Biochemist: How does a nanobody grip a surface made mostly of loops, where charged side chains and exposed backbone lie beside small hydrophobic patches? That is the problem at this site on bacterial deoxyuridine 5'-triphosphate nucleotidohydrolase.

The target sequence is: MQRRLIQARIVNPLLGTDAIPLPDYATGGSAALDLRACLEAPVTLAPGERLPVPTGLALNMMDPGLVAIVASRSGLSLKHGIRVAQGIGVIDADYHGEIKVLLANDGGAPYAIQPGERIAQLLFQPVVQVGLHLVGAFDTATERGEGGFGSTGRH

The starting nanobody is: ELQLVESGGGLVQAGGSLTVSCAASGFTFSKRWMGWSRQAPGKERELVAMISTRGFPAYADTVEGRFTISRDNAKNTLYLQMNSLKPEDTAMYYCVAFLPLRAERNLLGLFYWGQGTQVTVSG

Predicted complex (target, then binder):
Amino acid sequence: MQRRLIQARIVNPLLGTDAIPLPDYATGGSAALDLRACLEAPVTLAPGERLPVPTGLALNMMDPGLVAIVASRSGLSLKHGIRVAQGIGVIDADYHGEIKVLLANDGGAPYAIQPGERIAQLLFQPVVQVGLHLVGAFDTATERGEGGFGSTGRH
Amino acid sequence: ELQLVESGGGLVQAGGSLTVSCAASGFTFSKRWMGWSRQAPGKERELVAMISTRGFPAYADTVEGRFTISRDNAKNTLYLQMNSLKPEDTAMYYCVAFLPLRAERNLLGLFYWGQGTQVTVSG
């Protein structure tokens, strides 16, 4: 059970109160921290609407080999159609601004986002940065070759 | 009124073990994230361990695998068990309480209460 320390700032005084606790893991086996809506009052998200929801949290991962990823909560998506609009949020190691969760309502009814509600989850992942060495051809052929999108075999 | 009192520091041989503790009073201990910072002479202060209100610890890379933070909410006491100590671990160790945000005073951040306890690793 090894958790790394990274730097974090509280950028909204509501975060860290009993009403809107600091993000933590739910269990010793949880893959992600719960992110909560850092709001003074409920905000309604209409069907088809997108809204950046503040979390009151900013990070400094201090390591460009680490990325933070914002993912939907499965229960919220299943029951109400509420999801992270772009699929996942990608938080670069050098982004020090407030984390906001871009929520979309794909459901059929308005959804009231409550202060302190768990609206997404935040996981941390190793990532590799690359340089692109441009070439005219690849040195080694593969079984897939240049095939894609359902092109199985070269026949 | 609000006090953090560290104890258990001392001189220990490299490779040895030591546990430091922090007695807390004057606040609701179980509702605070707690931690241990250390400062060696001429170096900046480093947070080496913290533990959430749910009991989930996190560690700096410099001490991972060697240190164990724990809390006893019934006794209002925070612990740091240090194993496989190295000379680089020599520092003054401070108990840290992470305060809630005080909106009316707009205070954000970490504050220390304790005087610290010296840990010296020889050899």
């Amino acid at each position: 059970m090894q958790r790394r320390l990274i730097q974090a700032r509280i950028v909204n005084p509501l975060l860290g109160t009993d009403a809107i606790p600091l993000p933590d893991y739910a269990t010793g086996g949880s893959a992600a921290l719960d992110l909560r809506a850092c709001l003074e009052a409920p905000v309604t998200l209409a069907p088809g609407e997108r809204l950046p929801v503040p979390t009151g949290l900013a990070l400094n991962m201090m390591d460009p080999g680490l990325v933070a990823i914002v993912a939907s909560r499965s229960g919220l998506s299943l029951k109400h159609g509420i999801r992270v609009a772009q699929g996942i949020g990608v938080i670069d190691a050098d982004y020090h601004g407030e984390i906001k969760v871009l929520l979309a309502n794909d459901g059929g009814a308005p959804y009231a986002i409550q202060p302190g509600e768990r609206i997404a989850q935040l996981l941390f992942q190793p990532v590799v940065q690359v340089g692109l060495h441009l070439v005219g051809a690849f040195d080694t052929a593969t079984e897939r070759g240049e095939g894609g999108f359902g092109s199985t075999g070269r026949h | 009124e609000l006090q953090l009192v560290e104890s258990g520091g001392g001189l220990v041989q490299a490779g040895g073990s030591l546990t430091v503790s922090c007695a807390a009073s004057g606040f609701t201990f179980s509702k605070r994230w707690m931690g241990w910072s250390r400062q060696a002479p001429g170096k900046e202060r480093e947070l080496v361990a913290m533990i959430s209100t749910r009991g989930f610890p996190a560690y700096a890379d410099t001490v991972e695998g060697r240190f164990t933070i724990s809390r006893d909410n019934a006794k209002n006491t925070l612990y740091l068990q240090m194993n496989s100590l190295k000379p680089e671990d020599t520092a003054m160790y401070y108990c840290v309480a992470f305060l809630p945000l005080r909106a009316e005073r707009n205070l954000l951040g970490l504050f220390y209460w304790g005087q610290g306890t010296q840990v010296t690793v020889s050899g």

Structural biologist: Every structure and outcome here is a computed prediction, not a laboratory measurement. Numbering is sequential along each chain, without an antibody scheme.

In the binder's CDR1, Lys31 forms a salt bridge with target Asp18, and Trp33 covers target Leu22 through Asp24. CDR2 meets target Arg3, Leu5 and Asp24 through Thr27, while CDR3 reaches target Ile10. From the framework, Leu47 touches target Leu5, and Asp61 pairs with target Arg4.

Biochemist: Binder Tyr59 makes backbone hydrogen bonds with target Arg3 and Leu5, and Leu108 rests on target Ile10. What would you anticipate from arginine in place of Tyr59 and histidine in place of Leu108?

Structural biologist: Essentially no change in predicted binding, so the start remains the current lead. Arg59 keeps the backbone bonds, which need no particular side chain, and touches target Gln2. His108 leaves target Ile10, but binder Leu107 takes over, perhaps compensating.

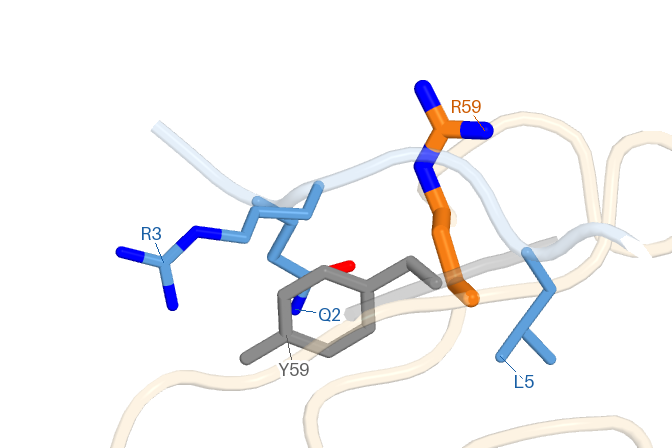
Arginine (orange) in place of Tyr59 (gray), with target Gln2, Arg3 and Leu5 (blue). These views use one predicted model apiece and draw its polar contacts as dashes; some don't hold up in repeat predictions, and the text doesn't count them.

Biochemist: In CDR3, Phe98 has no steady contact and Leu101 grazes target Pro13. Would leucine in place of Phe98 and glycine in place of Leu101 weaken binding, as my colleague thinks?

Structural biologist: No, predicted binding is stronger, and this becomes the current lead. Leu98 settles against target Ile10 and Leu22, while binder Leu108 loses its contact. Leucine may fit that hydrophobic patch better than a ring, though the flexible glycine could also contribute.

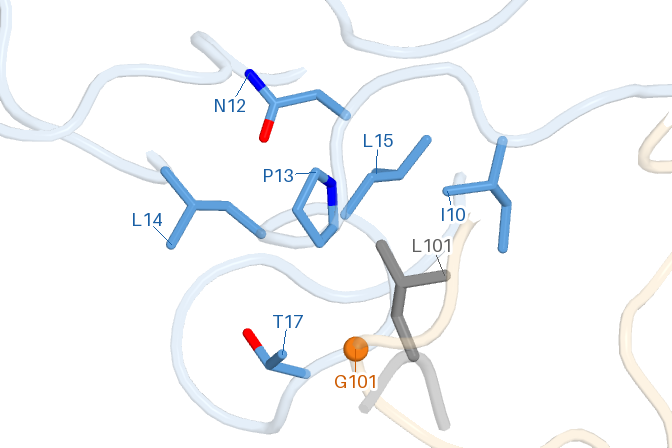
Glycine in place of Leu101, near target Ile10, Asn12 and Pro13.

Biochemist: Binder Ser52 hydrogen-bonds to target Asp24, and Pro57 brushes target Arg3. What do threonine in place of Ser52 and threonine in place of Pro57 do?

Structural biologist: They sharply weaken predicted binding, leaving no reliable placement for the binder. An extra methyl might crowd the aspartate, or losing proline might loosen CDR2.

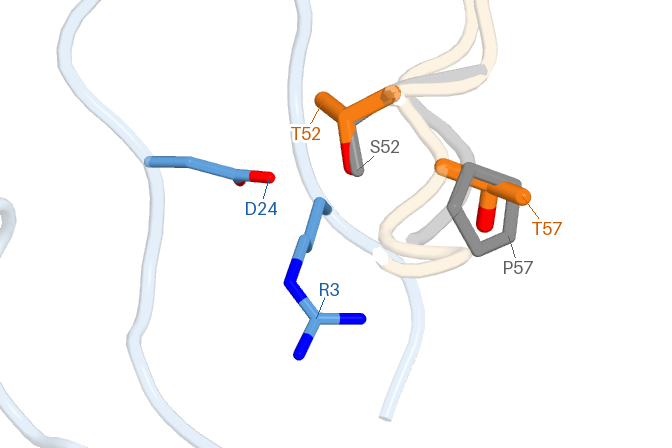
Threonines in place of Ser52 and Pro57, laid onto the earlier design's pose beside target Arg3 and Asp24.

Biochemist: Binder Ala103 sits against target Pro13. What would you expect from threonine in place of Ala103?

Structural biologist: A predicted improvement, which carries forward. Thr103 spans target Ile10, Val11, Asn12 and Pro13, so its branched side chain probably covers surface that alanine cannot reach. The gain comes even though binder Arg105 now lies near the similarly charged target Arg9.

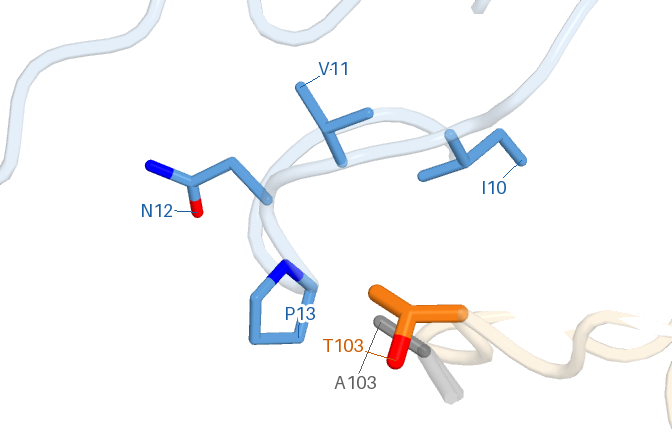
Threonine in place of Ala103, with target Ile10 through Pro13.

Biochemist: Besides that threonine, CDR3 has Leu99, without a steady partner, and Arg102, grazing target Ile10. Is my colleague right to expect poorer binding with arginine in place of Leu99, lysine in place of Arg102 and isoleucine in place of Thr103?

Structural biologist: No, modelled binding strengthens, and all three join the current lead. Arg99 finds no steady partner, Lys102 still grazes target Ile10, and Ile103 covers target Val11 through Pro13. A more hydrophobic residue may suit that patch, but the contacts don't clearly explain the gain.

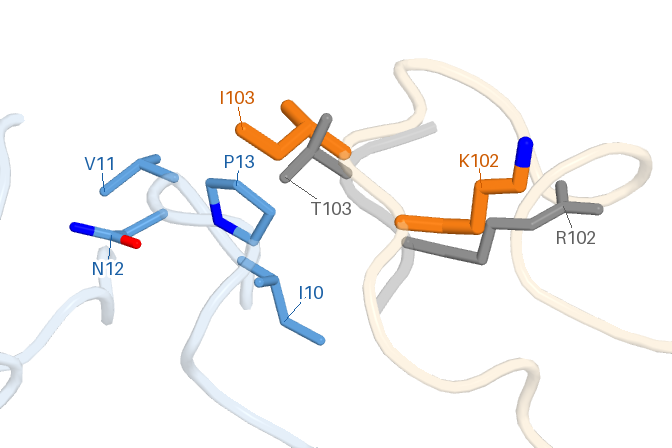
Isoleucine in place of Thr103 and lysine in place of Arg102, with target Ile10 through Pro13.

Biochemist: Binder Ser52 hydrogen-bonds to target Asp24, and Arg54 to the backbone of target Ala26. How do histidine in place of Ser52 and lysine in place of Arg54 affect binding?

Structural biologist: It is predicted to be far weaker, with no dependable pose. Histidine may be too bulky, and lysine, although still positive, may miss arginine's hydrogen bond.

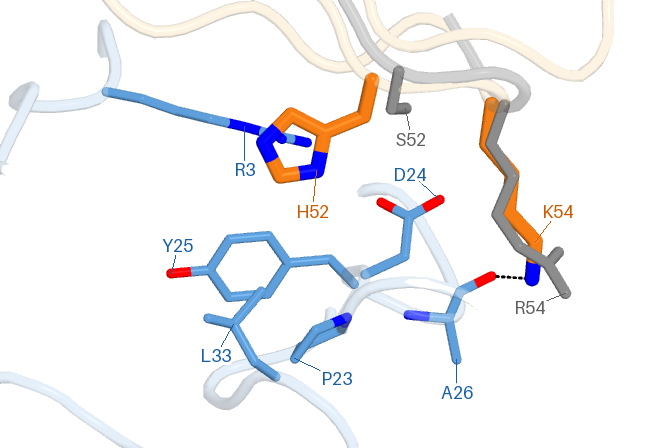
Histidine in place of Ser52 and lysine in place of Arg54, near target Asp24 and Ala26.

Biochemist: Binder Trp33 lies on target Leu22 and Asp24, Ile103 on target Val11 through Pro13, and Arg105 near target Arg9. What would follow from leucine in place of Trp33, leucine in place of Ile103 and glycine in place of Arg105?

Structural biologist: A steep predicted decline, and the binder's position becomes uncertain. Losing tryptophan's broad ring is a plausible cause, but either CDR3 mutation could share the blame.

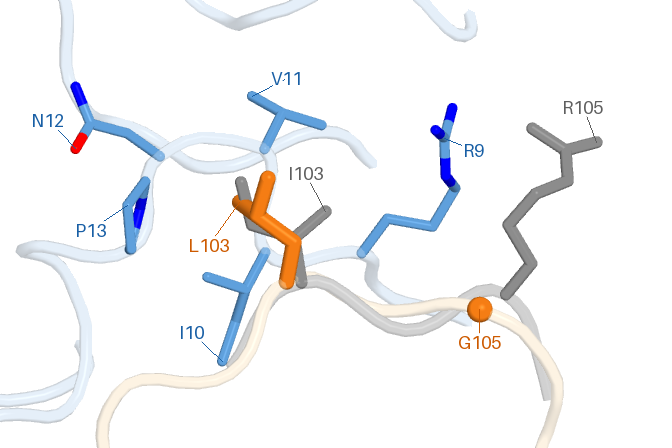
Leucine in place of Ile103 and glycine in place of Arg105, with target Arg9 through Pro13.

Biochemist: Binder Phe56 touches target Arg3 and Tyr25 through Gly28, while Arg105 neighbours target Arg9. My colleague expects weaker binding from isoleucine in place of Phe56 and histidine in place of Arg105. Do you agree?

Structural biologist: Yes, predicted binding falls. Ile56 keeps target Arg3, Tyr25 and Thr27 but loses Ala26 and Gly28, and His105 has no steady contact. The lost packing may outweigh any relief from charge repulsion.

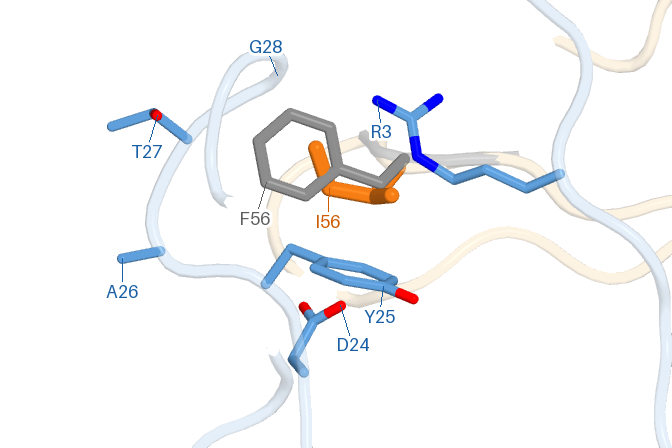
Isoleucine in place of Phe56, with target Arg3 and Asp24 through Gly28.

Biochemist: The current lead retains that Phe56 packing, Arg54's bond to target Ala26, and Ile103 on target Val11 through Pro13. What does leucine in place of each of Arg54, Phe56 and Ile103 do?

Structural biologist: It greatly weakens computed binding, and no trustworthy arrangement emerges. Leucine's side chain cannot replace arginine's hydrogen bond, and the other mutations may disturb packing.

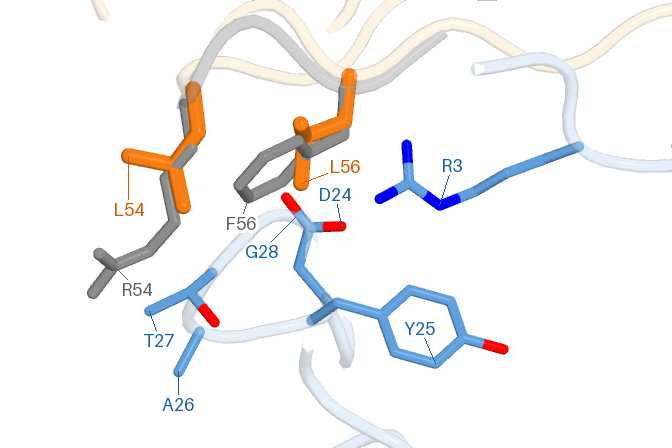
Leucines in place of Phe56 and Arg54, with target Arg3 and Asp24 through Gly28.

Biochemist: Binder Ala58 nestles against target Arg3 and Leu5. What would you anticipate from isoleucine in place of Ala58?

Structural biologist: A large predicted decline, with no convincing pose. Neighbouring binder Tyr59 pairs with the target's backbone, so the chains run close here. A bulky side chain probably pushes them apart.

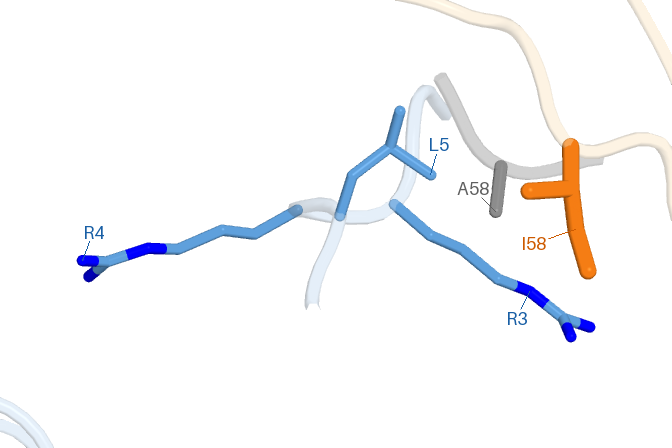
Isoleucine in place of Ala58, with target Arg3, Arg4 and Leu5.

Biochemist: Binder Arg54 bonds to the target backbone at Ala26, and Tyr59 at Arg3 and Leu5. Would glutamine in place of Arg54 and histidine in place of Tyr59 impair binding, as my colleague suspects?

Structural biologist: Yes, severely, in the prediction. Gln54 touches target Asp24 but lacks the Ala26 bond, and His59 only skims target Leu5. Binder Glu64 gains contact with target Gln2, apparently too little to offset hydrogen bonds lost at both sites.

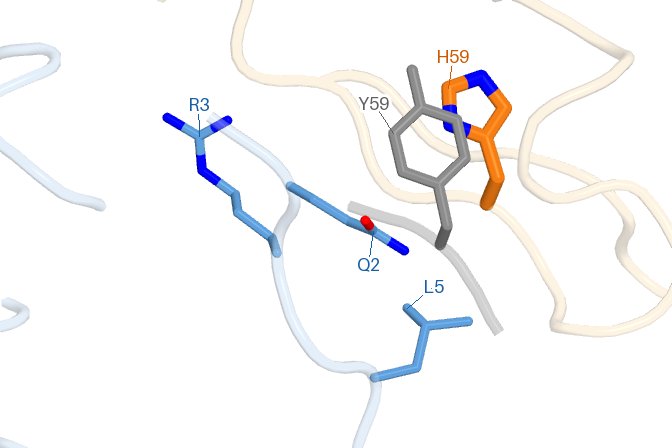
Histidine in place of Tyr59, with target Gln2, Arg3 and Leu5.

Biochemist: Binder Arg54 still holds target Ala26, Ile103 covers target Val11 through Pro13, and Arg105 faces target Arg9. What happens with glycine in place of Arg54, glycine in place of Ile103 and leucine in place of Arg105?

Structural biologist: Predicted binding is much weaker, and the pose is unresolved. The glycines remove a hydrogen-bonding group and a packing surface, and may also make both loops floppier.

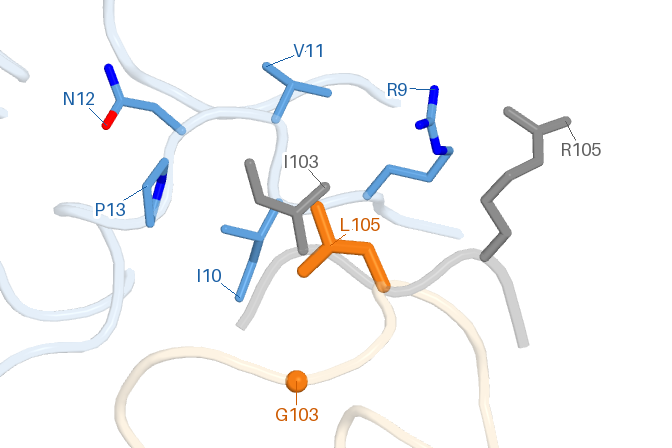
Leucine in place of Arg105 and glycine in place of Ile103, laid onto the earlier design's pose beside target Arg9 through Pro13.

Biochemist: Binder Phe56 meets target Arg3 and Tyr25 through Gly28, Lys102 brushes target Ile10, and Ile103 covers target Val11 through Pro13. What would you expect from asparagine in place of Phe56, arginine in place of Lys102 and valine in place of Ile103?

Structural biologist: A predicted improvement, making this the current lead. Asn56 still touches target Arg3 and adds hydrogen bonds to target Asp24 and the Tyr25 backbone. Arg102 grazes target Ile10 and Pro13, and Val103 keeps isoleucine's contacts. The new polar bonds are a likely explanation, although no variant isolates them.

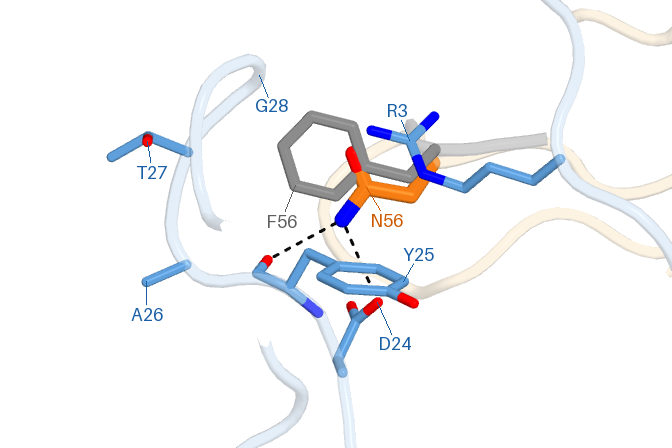
Asparagine in place of Phe56, with target Arg3 and Asp24 through Gly28.

Biochemist: Binder Val103 now rests on target Val11 through Pro13. Is my colleague right that leucine in place of Val103 would bind more poorly?

Structural biologist: Yes, modelled binding weakens, although Leu103 keeps those contacts and adds target Ile10. Shape may matter more than reach. Threonine, isoleucine and valine all branch at the beta carbon, whereas leucine branches farther out.

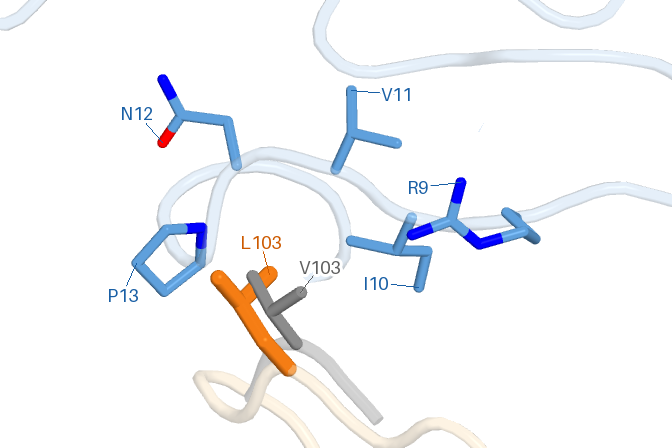
Leucine in place of Val103, with target Arg9 through Pro13.

Biochemist: With Val103 on that same patch and binder Trp33 on target Leu22 and Asp24, what do arginine in place of Trp33 and phenylalanine in place of Val103 do?

Structural biologist: They weaken predicted binding drastically, leaving no credible pose. Arginine may cover target Leu22 poorly despite the nearby aspartate, and phenylalanine may be too large for its patch.

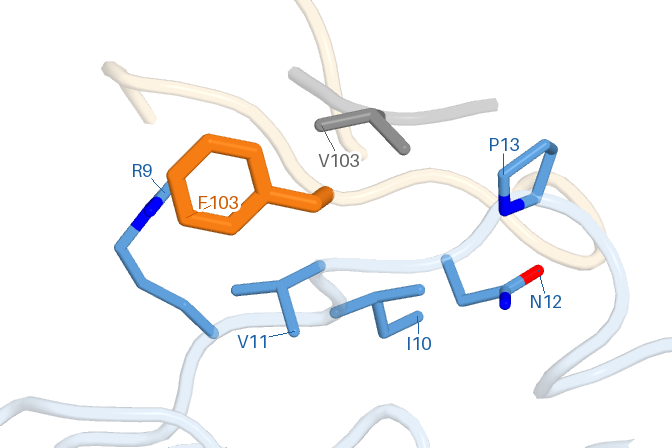
Phenylalanine in place of Val103, laid onto the earlier design's pose beside target Arg9 through Pro13.

Biochemist: Which variant ranks highest overall?

Structural biologist: The one carrying Asn56, Leu98, Arg99, Gly101 and Val103. It has a confidently modelled interface and is predicted to bind far better than the start.

Its sequence is: ELQLVESGGGLVQAGGSLTVSCAASGFTFSKRWMGWSRQAPGKERELVAMISTRGNPAYADTVEGRFTISRDNAKNTLYLQMNSLKPEDTAMYYCVALRPGRVERNLLGLFYWGQGTQVTVSG

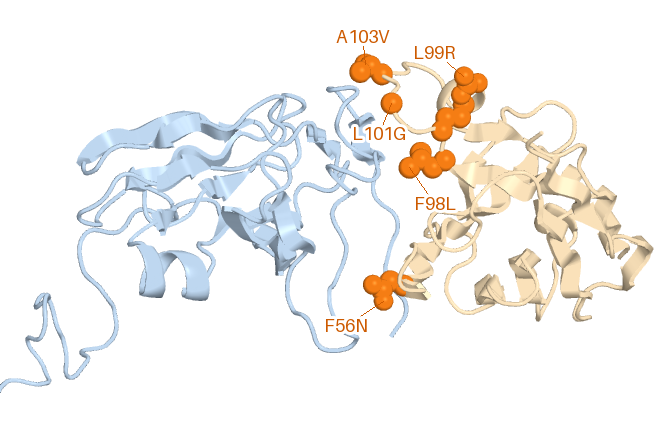
The final complex, with the target pale blue, the binder pale orange and side chains that differ from the start as orange spheres.

Biochemist: So what does this target want from a binder?

Structural biologist: The predictions favor close backbone pairing between binder position 59 and target Arg3 and Leu5, with a small alanine at 58. Binder Leu47 and Met50 cover target Leu5, and Asp61 pairs with target Arg4.

Along target Asp24 through Ala26, they favor hydrogen-bonding side chains, namely binder Ser52, Arg54 and Asn56. Target Leu22 takes hydrophobic cover from binder Trp33 and Leu98, while target Val11 through Pro13 suits a beta-branched residue at 103.

The clearest things to avoid are isoleucine's bulk at binder position 58 and leucine at 103, each unfavorable on its own. Replacing binder Trp33, Ser52 or Arg54 also looks risky, though those large predicted losses all come from variants with several mutations.